# Mutations in a minibinder against a *Bifidobacterium* transcriptional regulator

The target was a winged helix-turn-helix transcriptional regulator from *Bifidobacterium*.

Target sequence: MEHCPESIRLLGDHLTLYIIHVLRHGEVRFSELRRLLGNANPVTLTARLKKLEAGGIIVRKVETIDRQSVSYGLTRLGEEATGILDAYEHFAEAAEHLAEHPEE

Starting binder sequence: SKLEQGKKINAEIVEKARKLIEKHPGQAAVLYDIVMDRFNAYEDFLRKVLSPEQFAAFSAFMDELRAEFAEYVRRAERRHRRRARQ

Co-folded model of the target and the binder:
């Protein structure tokens, strides 16, 4: 049975959420996006970005001046979908409270 | 409690997702995938912080919530396909 490395599995399981989280702060070039996602495998990242673009969550932009740079941003649907992610912050606060007050 | 908070948070996520799917019925599939990734991430975290008994109760709740949401999405997609043909 093939054993998947933990770092790859974690990113693969949550990559969509991390992409949306990063892009909520503005447009990001592909190389910077990859770096912010822990140097995610570029083939895996590209495939996920294509799925999100096809689903209308993100938009891919080619820089008009040099046409060699590609950046990504959230669509309006993608911005609305960030509400699905906002419970991460609320959940993180609840988990910190639980760690400080374990009897709860 | 943390168990009850987790149940409430995920039920609210489903309600947000349903409203978004109603606004964007052609995008139900991608929104479904986002919600499932969200559920999986939440469950992975809670496995580390809840007792085995608490996690079993949470997991059972999530199994039912996933099934209900999946059925909702299937119905929403069927409605969208029918409207697209008309």
């Amino acid at each position: 049975m093939e054993h998947c490395p933990e770092s790859i599995r974690l990113l693969g399981d949550h990559l969509t959420l991390y992409i949306i989280h990063v892009l909520r702060h503005g447009e990001v070039r592909f190389s910077e996006l990859r770096r912010l996602l822990g140097n995610a495998n570029p083939v895996t990242l590209t495939a996920r970005l294509k799925k999100l673009e096809a689903g209308g969550i993100i938009v891919r932009k080619v820089e008009t001046i040099d046409r060699q740079s590609v950046s990504y941003g959230l669509t309006r649907l993608g911005e609305e979908a960030t509400g699905i992610l906002d419970a991460y912050e609320h959940f993180a606060e609840a988990a910190e409270h639980l760690a400080e007050h374990p009897e709860e | 409690s943390k168990l009850e908070q987790g149940k409430k948070i995920n039920a609210e996520i489903v309600e947000k997702a349903r409203k978004l799917i109603e606004k964007h019925p052609g995008q139900a599939a991608v929104l479904y995938d986002i919600v499932m990734d969200r559920f999986n991430a939440y469950e992975d975290f809670l496995r580390k912080v809840l007792s085995p008994e608490q996690f079993a109760a949470f997991s059972a709740f999530m199994d039912e919530l996933r099934a209900e949401f999946a059925e909702y999405v299937r119905r929403a997609e069927r409605r969208h396909r029918r409207r697209a043909r008309q």

All structures and binding effects described here were computed, and confirming them would take experiments.

## D37E

The D37E mutant ranked about level with the parent sequence, meaning the best design so far, and was not kept. In the binder's second helix, Asp37 had rested against target Leu17. The longer glutamate hydrogen-bonded to the target backbone from Leu15 to Leu17 and to the Thr16 side chain, and formed a salt bridge with target Arg48. Binder Ile34 meanwhile lost contact with target Ile20, which may have offset these additions.

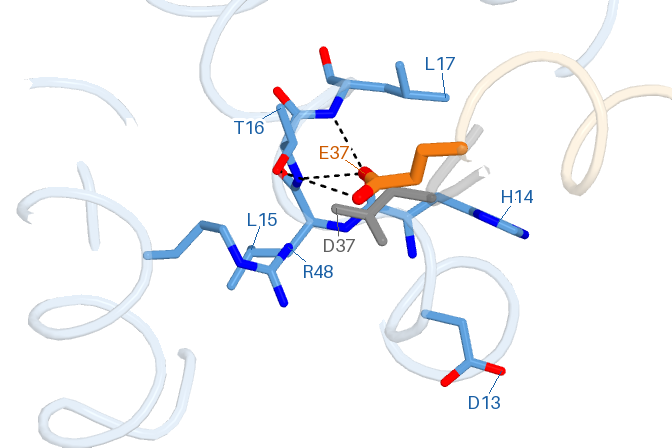
D37E beside target Asp13, His14, Thr16, Leu17 and Arg48, with the old side chain in gray, the new one in orange and target residues in blue. Throughout, dashed lines are the polar contacts of just the one model drawn; only those that persist from model to model count as bonds in the text.

## I9Y and F45Y

Combining I9Y with F45Y made no appreciable difference to predicted binding, so the parent sequence stayed. In the binder's first helix, Ile9 had only grazed target Ala87, whereas Tyr9 lay against target Phe91. In the second helix, Tyr45 met target Glu96 and gave up the phenylalanine's contacts with Phe91 and Ala95. A gain and a loss may have cancelled, but neither mutation was tested alone.

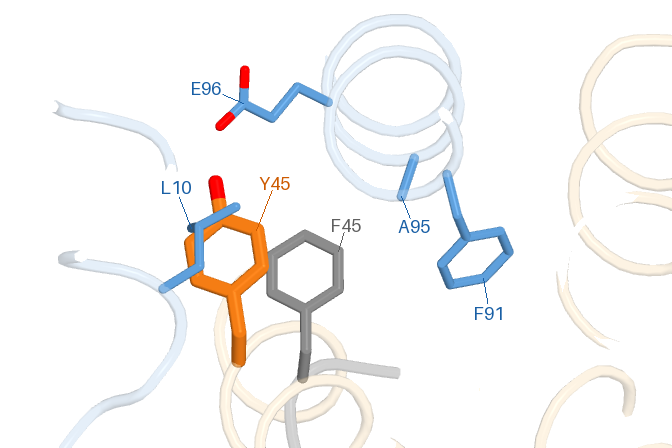
F45Y with target Leu10, Phe91, Ala95 and Glu96.

## Y42A

The Y42A mutant ranked better and became the parent sequence. Tyr42, in the binder's second helix, had packed against target Phe91, which alanine scarcely reached. Reduced contact does not itself explain a gain. One possibility is that the bulky ring had kept the surrounding helix from settling against the target.

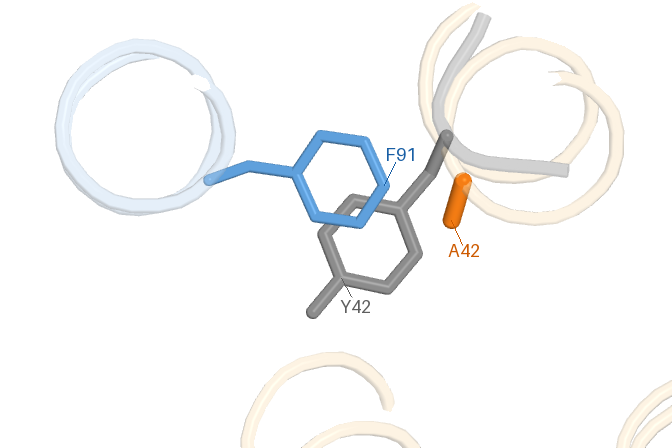
Y42A next to target Phe91.

## S1V

S1V was expected to hurt binding and was dropped. Neither serine nor valine made a lasting contact with the target from the binder's N-terminus, so the interface offered no explanation.

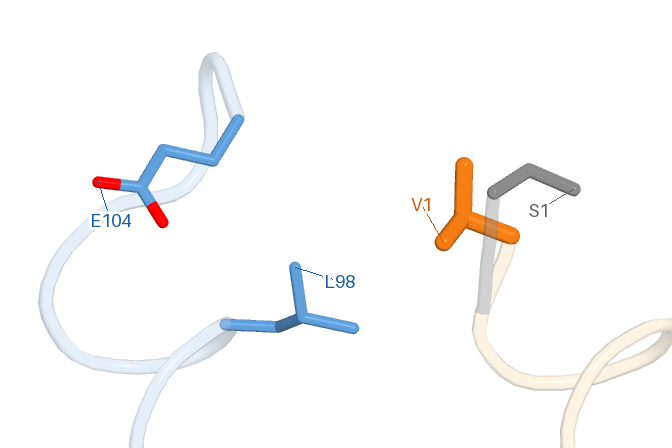
S1V shown with target Leu98 and Glu104.

## A42R

With A42R, the binder was predicted to bind worse, and alanine was retained. Arginine gave up the faint contact with target Phe91 and found no stable partner, while binder Arg38 lost a hydrogen bond to the backbone of target Ala87. Since alanine outranked both tyrosine and arginine, this position seemed to suit a small side chain.

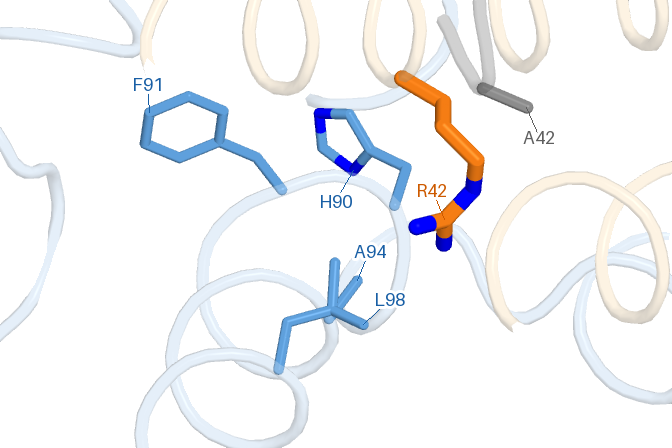
A42R with target His90, Phe91, Ala94 and Leu98.

## L20R and F45T

The mutant carrying L20R and F45T ranked far worse and was discarded. In the parent sequence, Leu20 of the first helix lay against target Glu80, and binder Phe45 against target Phe91 and Ala95. The mutant could not be placed reliably on the target, leaving its contacts unknown. Making two hydrophobic positions polar plausibly disrupted packing, although the share of each mutation was unresolved.

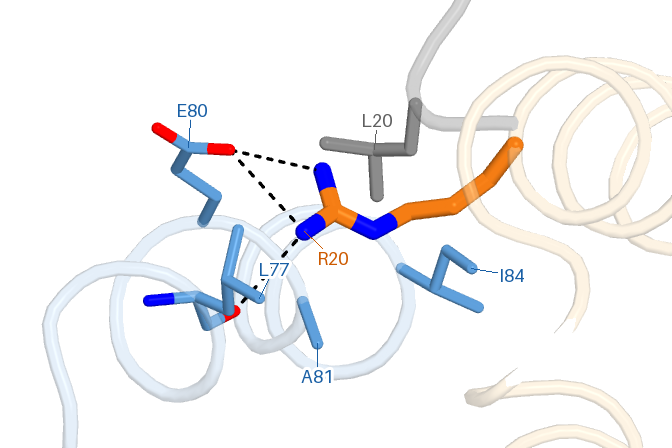
L20R with target Leu77, Glu80, Ala81 and Ile84.

## Q27F

The Q27F mutant was predicted to bind much worse and was not pursued. Gln27, in the loop between the binder's first two helices, had leaned on target Leu77. With phenylalanine, no trustworthy bound arrangement emerged. A rigid aromatic ring may have fitted this turn poorly, but there were no dependable contacts to check that against.

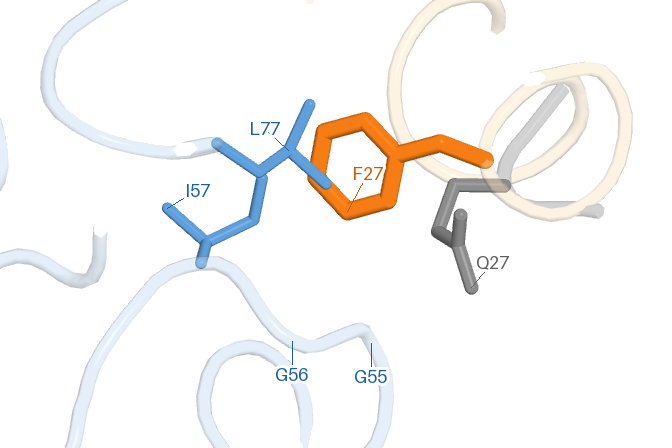
Q27F superimposed on the parent's pose, with target Gly55, Gly56, Ile57 and Leu77.

## R38A

R38A was expected to help binding and was carried forward. From the binder's second helix, Arg38 had contacted target Leu17, Ile84 and Tyr88 and hydrogen-bonded to the backbone of Ala87. Alanine kept only Leu17, and binder Lys16 lost its hydrogen bond to the backbone of target Gly83. However, binder Asp37 now packed against target His14 and Thr16 and bonded to the Thr16 backbone. Removing a long, charged side chain from a largely hydrophobic patch may have let the helix sit closer.

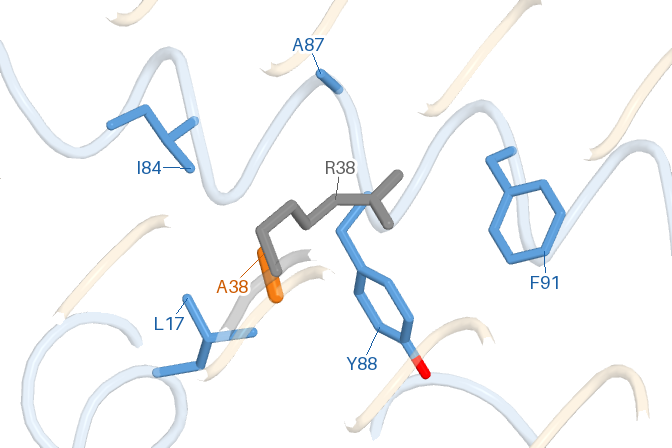
R38A among target Leu17, Ile84, Ala87, Tyr88 and Phe91.

## D37G

D37G gave a mutant that ranked worse, so aspartate stayed. Binder Asp37 had contacted target His14, Thr16 and Leu17, hydrogen-bonding to the backbone of the latter two, whereas glycine merely brushed His14 and Leu17. Also lost were the packing of binder Ala41 and Phe45 against target His14 and Phe91, respectively, and the salt bridge from binder Lys48 to target Glu6. Glycine probably removed a polar anchor and may also have loosened the helix.

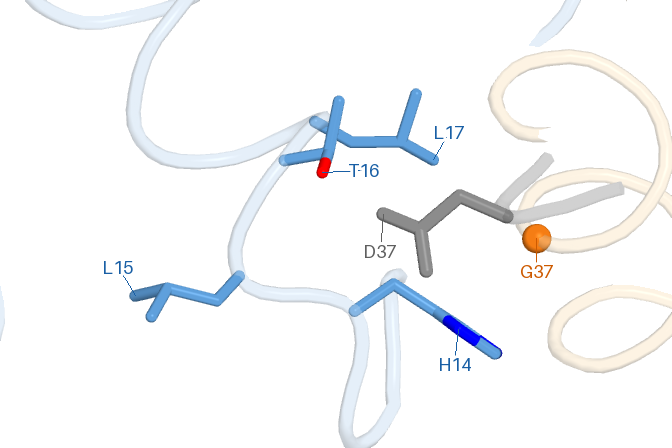
D37G beside target His14, Leu15, Thr16 and Leu17.

## L31V

Predicted binding was far worse with L31V, and the mutation was rejected. Leu31, in the binder's second helix, had only skimmed target Ile57, Leu77 and Ala81, and valine only skimmed Ile84. Binder Asp37 rearranged its hydrogen bonds, and binder Lys48 lost its salt bridge to target Glu6. The direct contacts hardly explained so large an effect. Valine, shorter and less favorable in helices, may have disturbed the binder's own packing.

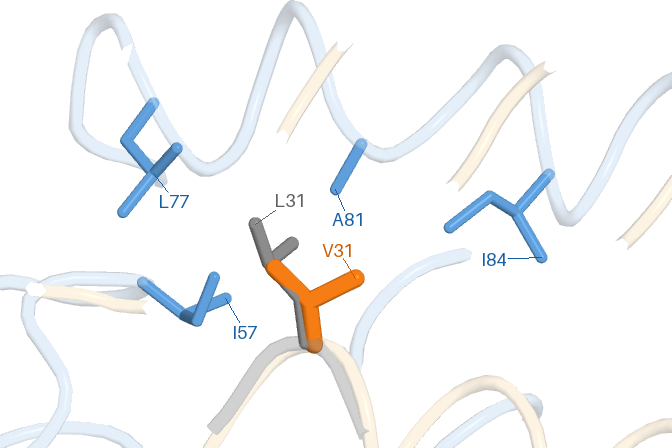
L31V with target Ile57, Leu77, Ala81 and Ile84.

## L20A

The L20A mutant ranked far worse than the parent sequence and was set aside. Binder Leu20 had covered Glu80, Ala81 and Ile84 on a target helix, while alanine made just a glancing contact with Glu80. Farther away, binder Asp37 lost its hold on target His14 and Thr16. Leucine's hydrophobic bulk thus appeared to help seat the binder beyond its immediate surroundings.

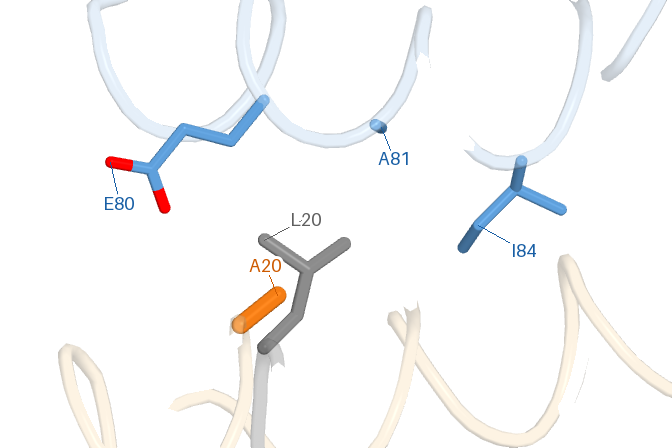
L20A facing target Glu80, Ala81 and Ile84.

## I34L

I34L was expected to hurt binding severely, so isoleucine remained. Ile34, in the binder's second helix, had nestled among target Ile20, Ile57 and Ile84. Leucine exchanged Ile57 for Leu17. Binder Ile13 and Lys16 gained contact with target Ile84, but binder Asp37 stopped packing against target His14 and Thr16 and bonded to the Thr16 side chain instead of its backbone. Because leucine and isoleucine are isomers, the result suggested that this hydrophobic site was sensitive to shape.

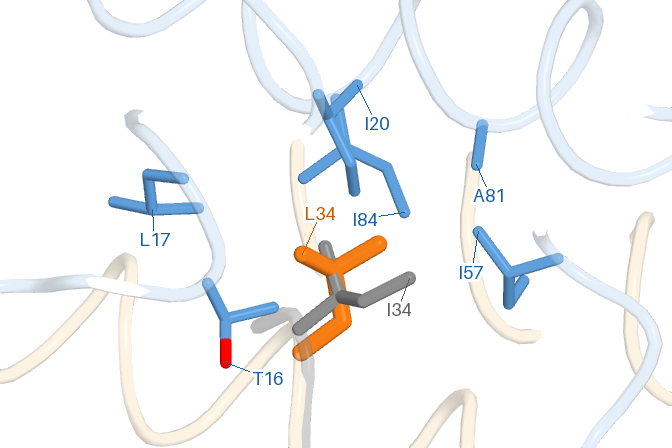
I34L among target Leu17, Ile20, Ile57 and Ile84.

## V30I

V30I left the ranking essentially unchanged and was not adopted. Near the start of the binder's second helix, Val30 had touched target Leu52, Gly55 and Ile57. Isoleucine kept the latter two and met Lys51 in place of Leu52. The site apparently had room for an extra methyl group without benefiting from it.

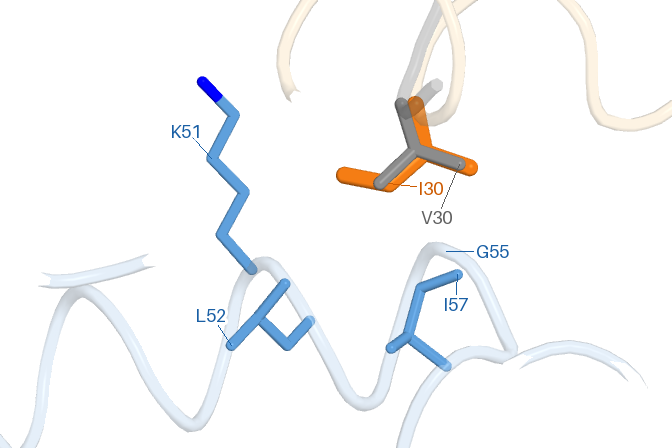
V30I with target Lys51, Leu52, Gly55 and Ile57.

## Q27E

The Q27E mutant was predicted to bind worse, and glutamine was kept. Both side chains rested on target Leu77. Binder Asp37 gained a salt bridge to target Arg48 but lost its bond to the Leu17 backbone, and binder Phe45 parted from target Leu10. A charge beside a hydrophobic leucine may have been costly, though these mixed changes did not establish a cause.

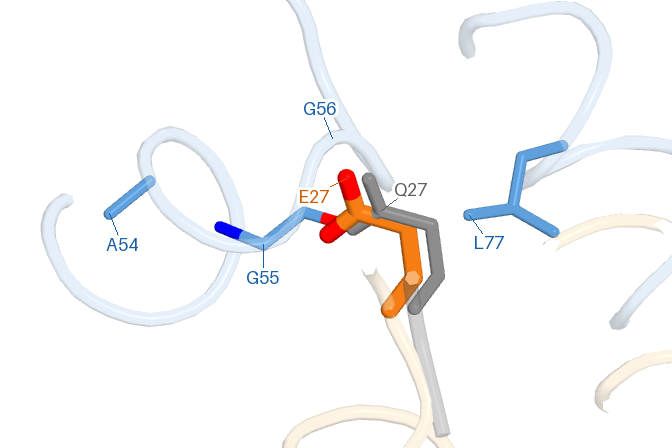
Q27E near target Ala54, Gly55, Gly56 and Leu77.

## I9E and V49L

Together, I9E and V49L ranked better, giving a new parent sequence. Binder Ile9 had packed against target Phe91. Glutamate preserved that contact while also touching and hydrogen-bonding to target His90. In the binder's second helix, Val49 had lacked a consistent partner, whereas the longer leucine reached target Ala95 and Ala99, whose small side chains leave room for a larger nonpolar neighbor. Binder Ala17 also came against target Ile84. Either mutation, or both, could have produced the gain.

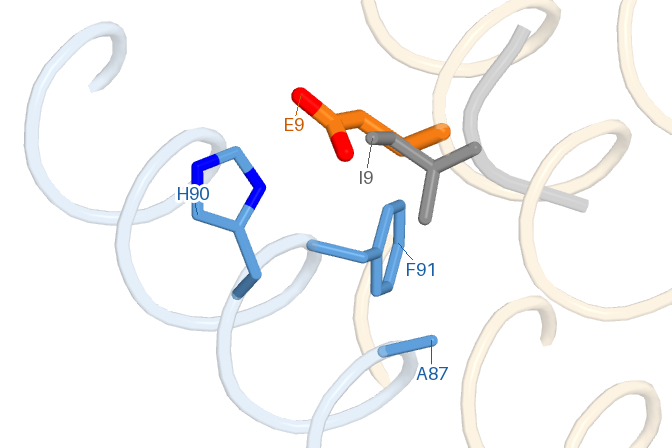
I9E beside target Ala87, His90 and Phe91.

## D37E and D44E

The pairing of D37E and D44E was expected neither to help nor to hurt, and was not retained. Binder Asp37 already contacted target His14, Thr16 and the Leu17 backbone. Glutamate added hydrogen bonds to Thr16 and a salt bridge to target Arg48. Binder Glu44 kept the aspartate's hydrogen bond to target His14 but lay near the negative charge of target Asp13. That repulsion could have offset a gain, or both mutations could have been neutral.

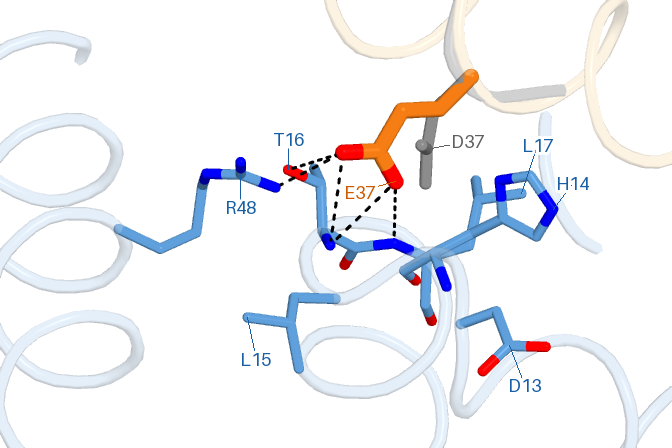
D37E in the double mutant, with target Asp13, His14, Thr16, Leu17 and Arg48.

## Q27L and I34A

With Q27L and I34A, the binder ranked far worse, and the parent sequence stood. Binder Leu27 maintained the contact with target Leu77, but Ala34 no longer reached target Ile20 or Ile57 and only grazed Thr16, Leu17 and Ile84. Neighboring contacts shifted as well, with binder Val30 leaving target Gly55. An underfilled hydrophobic site was a plausible cause, given the sensitivity seen with I34L, although Q27L may have contributed.

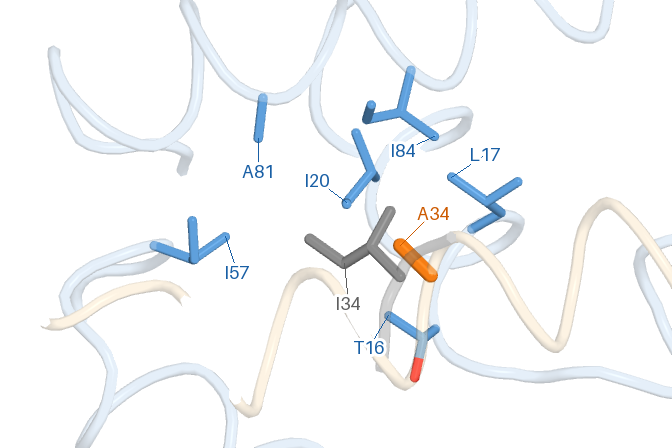
I34A among target Thr16, Leu17, Ile20, Ile57 and Ile84.

## D37E revisited

D37E, made alone in the current parent sequence, was predicted to bind about equally well and was not adopted. Glutamate again kept the aspartate's contacts and added hydrogen bonds to target Thr16 and a salt bridge to target Arg48. The earlier neutral result therefore needed no repulsion from binder Glu44 to explain it. The cost of ordering and desolvating a longer side chain may have balanced the extra bonds.

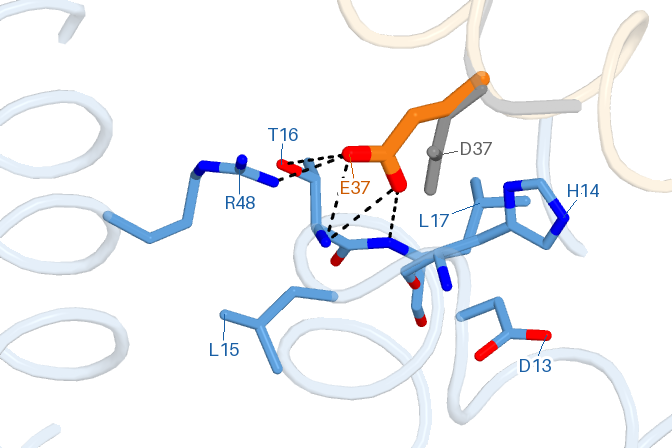
D37E with target His14, Leu15, Thr16, Leu17 and Arg48.

## The design with I9E, R38A, Y42A and V49L

The best design overall carried I9E, R38A, Y42A and V49L. It ranked far better than the starting binder, and its interface was modelled with confidence.

Final binder sequence: SKLEQGKKENAEIVEKARKLIEKHPGQAAVLYDIVMDAFNAAEDFLRKLLSPEQFAAFSAFMDELRAEFAEYVRRAERRHRRRARQ

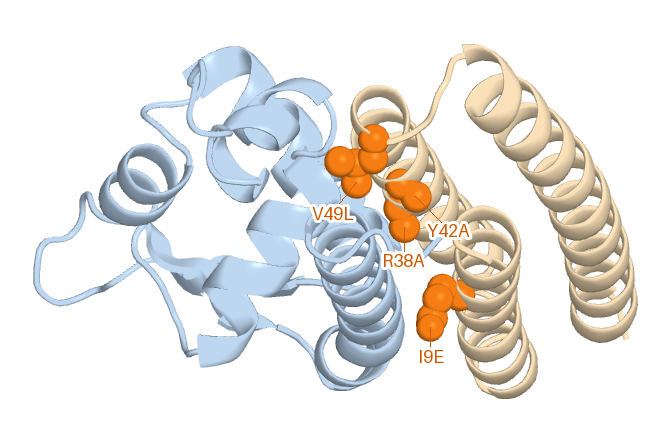
The final complex, with the target in pale blue, the binder in pale orange and side chains that differ from the start as orange spheres.

The predictions favored a binder that covered the target's hydrophobic surface with closely fitting aliphatic side chains: isoleucine at binder position 34 against target Ile20, Ile57 and Ile84, and leucine at position 20 against target Glu80 and Ile84. Leucine was also preferred to valine at position 31 despite little direct contact, while position 30 accepted valine or isoleucine. At binder positions 38 and 42, facing target Leu17 and Phe91, alanine outranked the larger residues tried.

Among polar contacts, the predictions favored a carboxylate of either length at binder position 37, next to the target backbone around Thr16 and Leu17, and a neutral glutamine at position 27 beside target Leu77. Binder Glu9 and Leu49 were favored as a pair, reaching target His90 and the Ala95 and Ala99 patch, respectively. Binder Phe45 lay broadly along that same target helix, though it was never mutated alone.

The changes to avoid, according to these predictions, were shrinking binder Leu20 or Leu31, reshaping Ile34, restoring bulk at positions 38 and 42, and placing glycine at 37, phenylalanine or glutamate at 27, or valine at 1. Added hydrogen bonds and salt bridges did not by themselves ensure better predicted binding.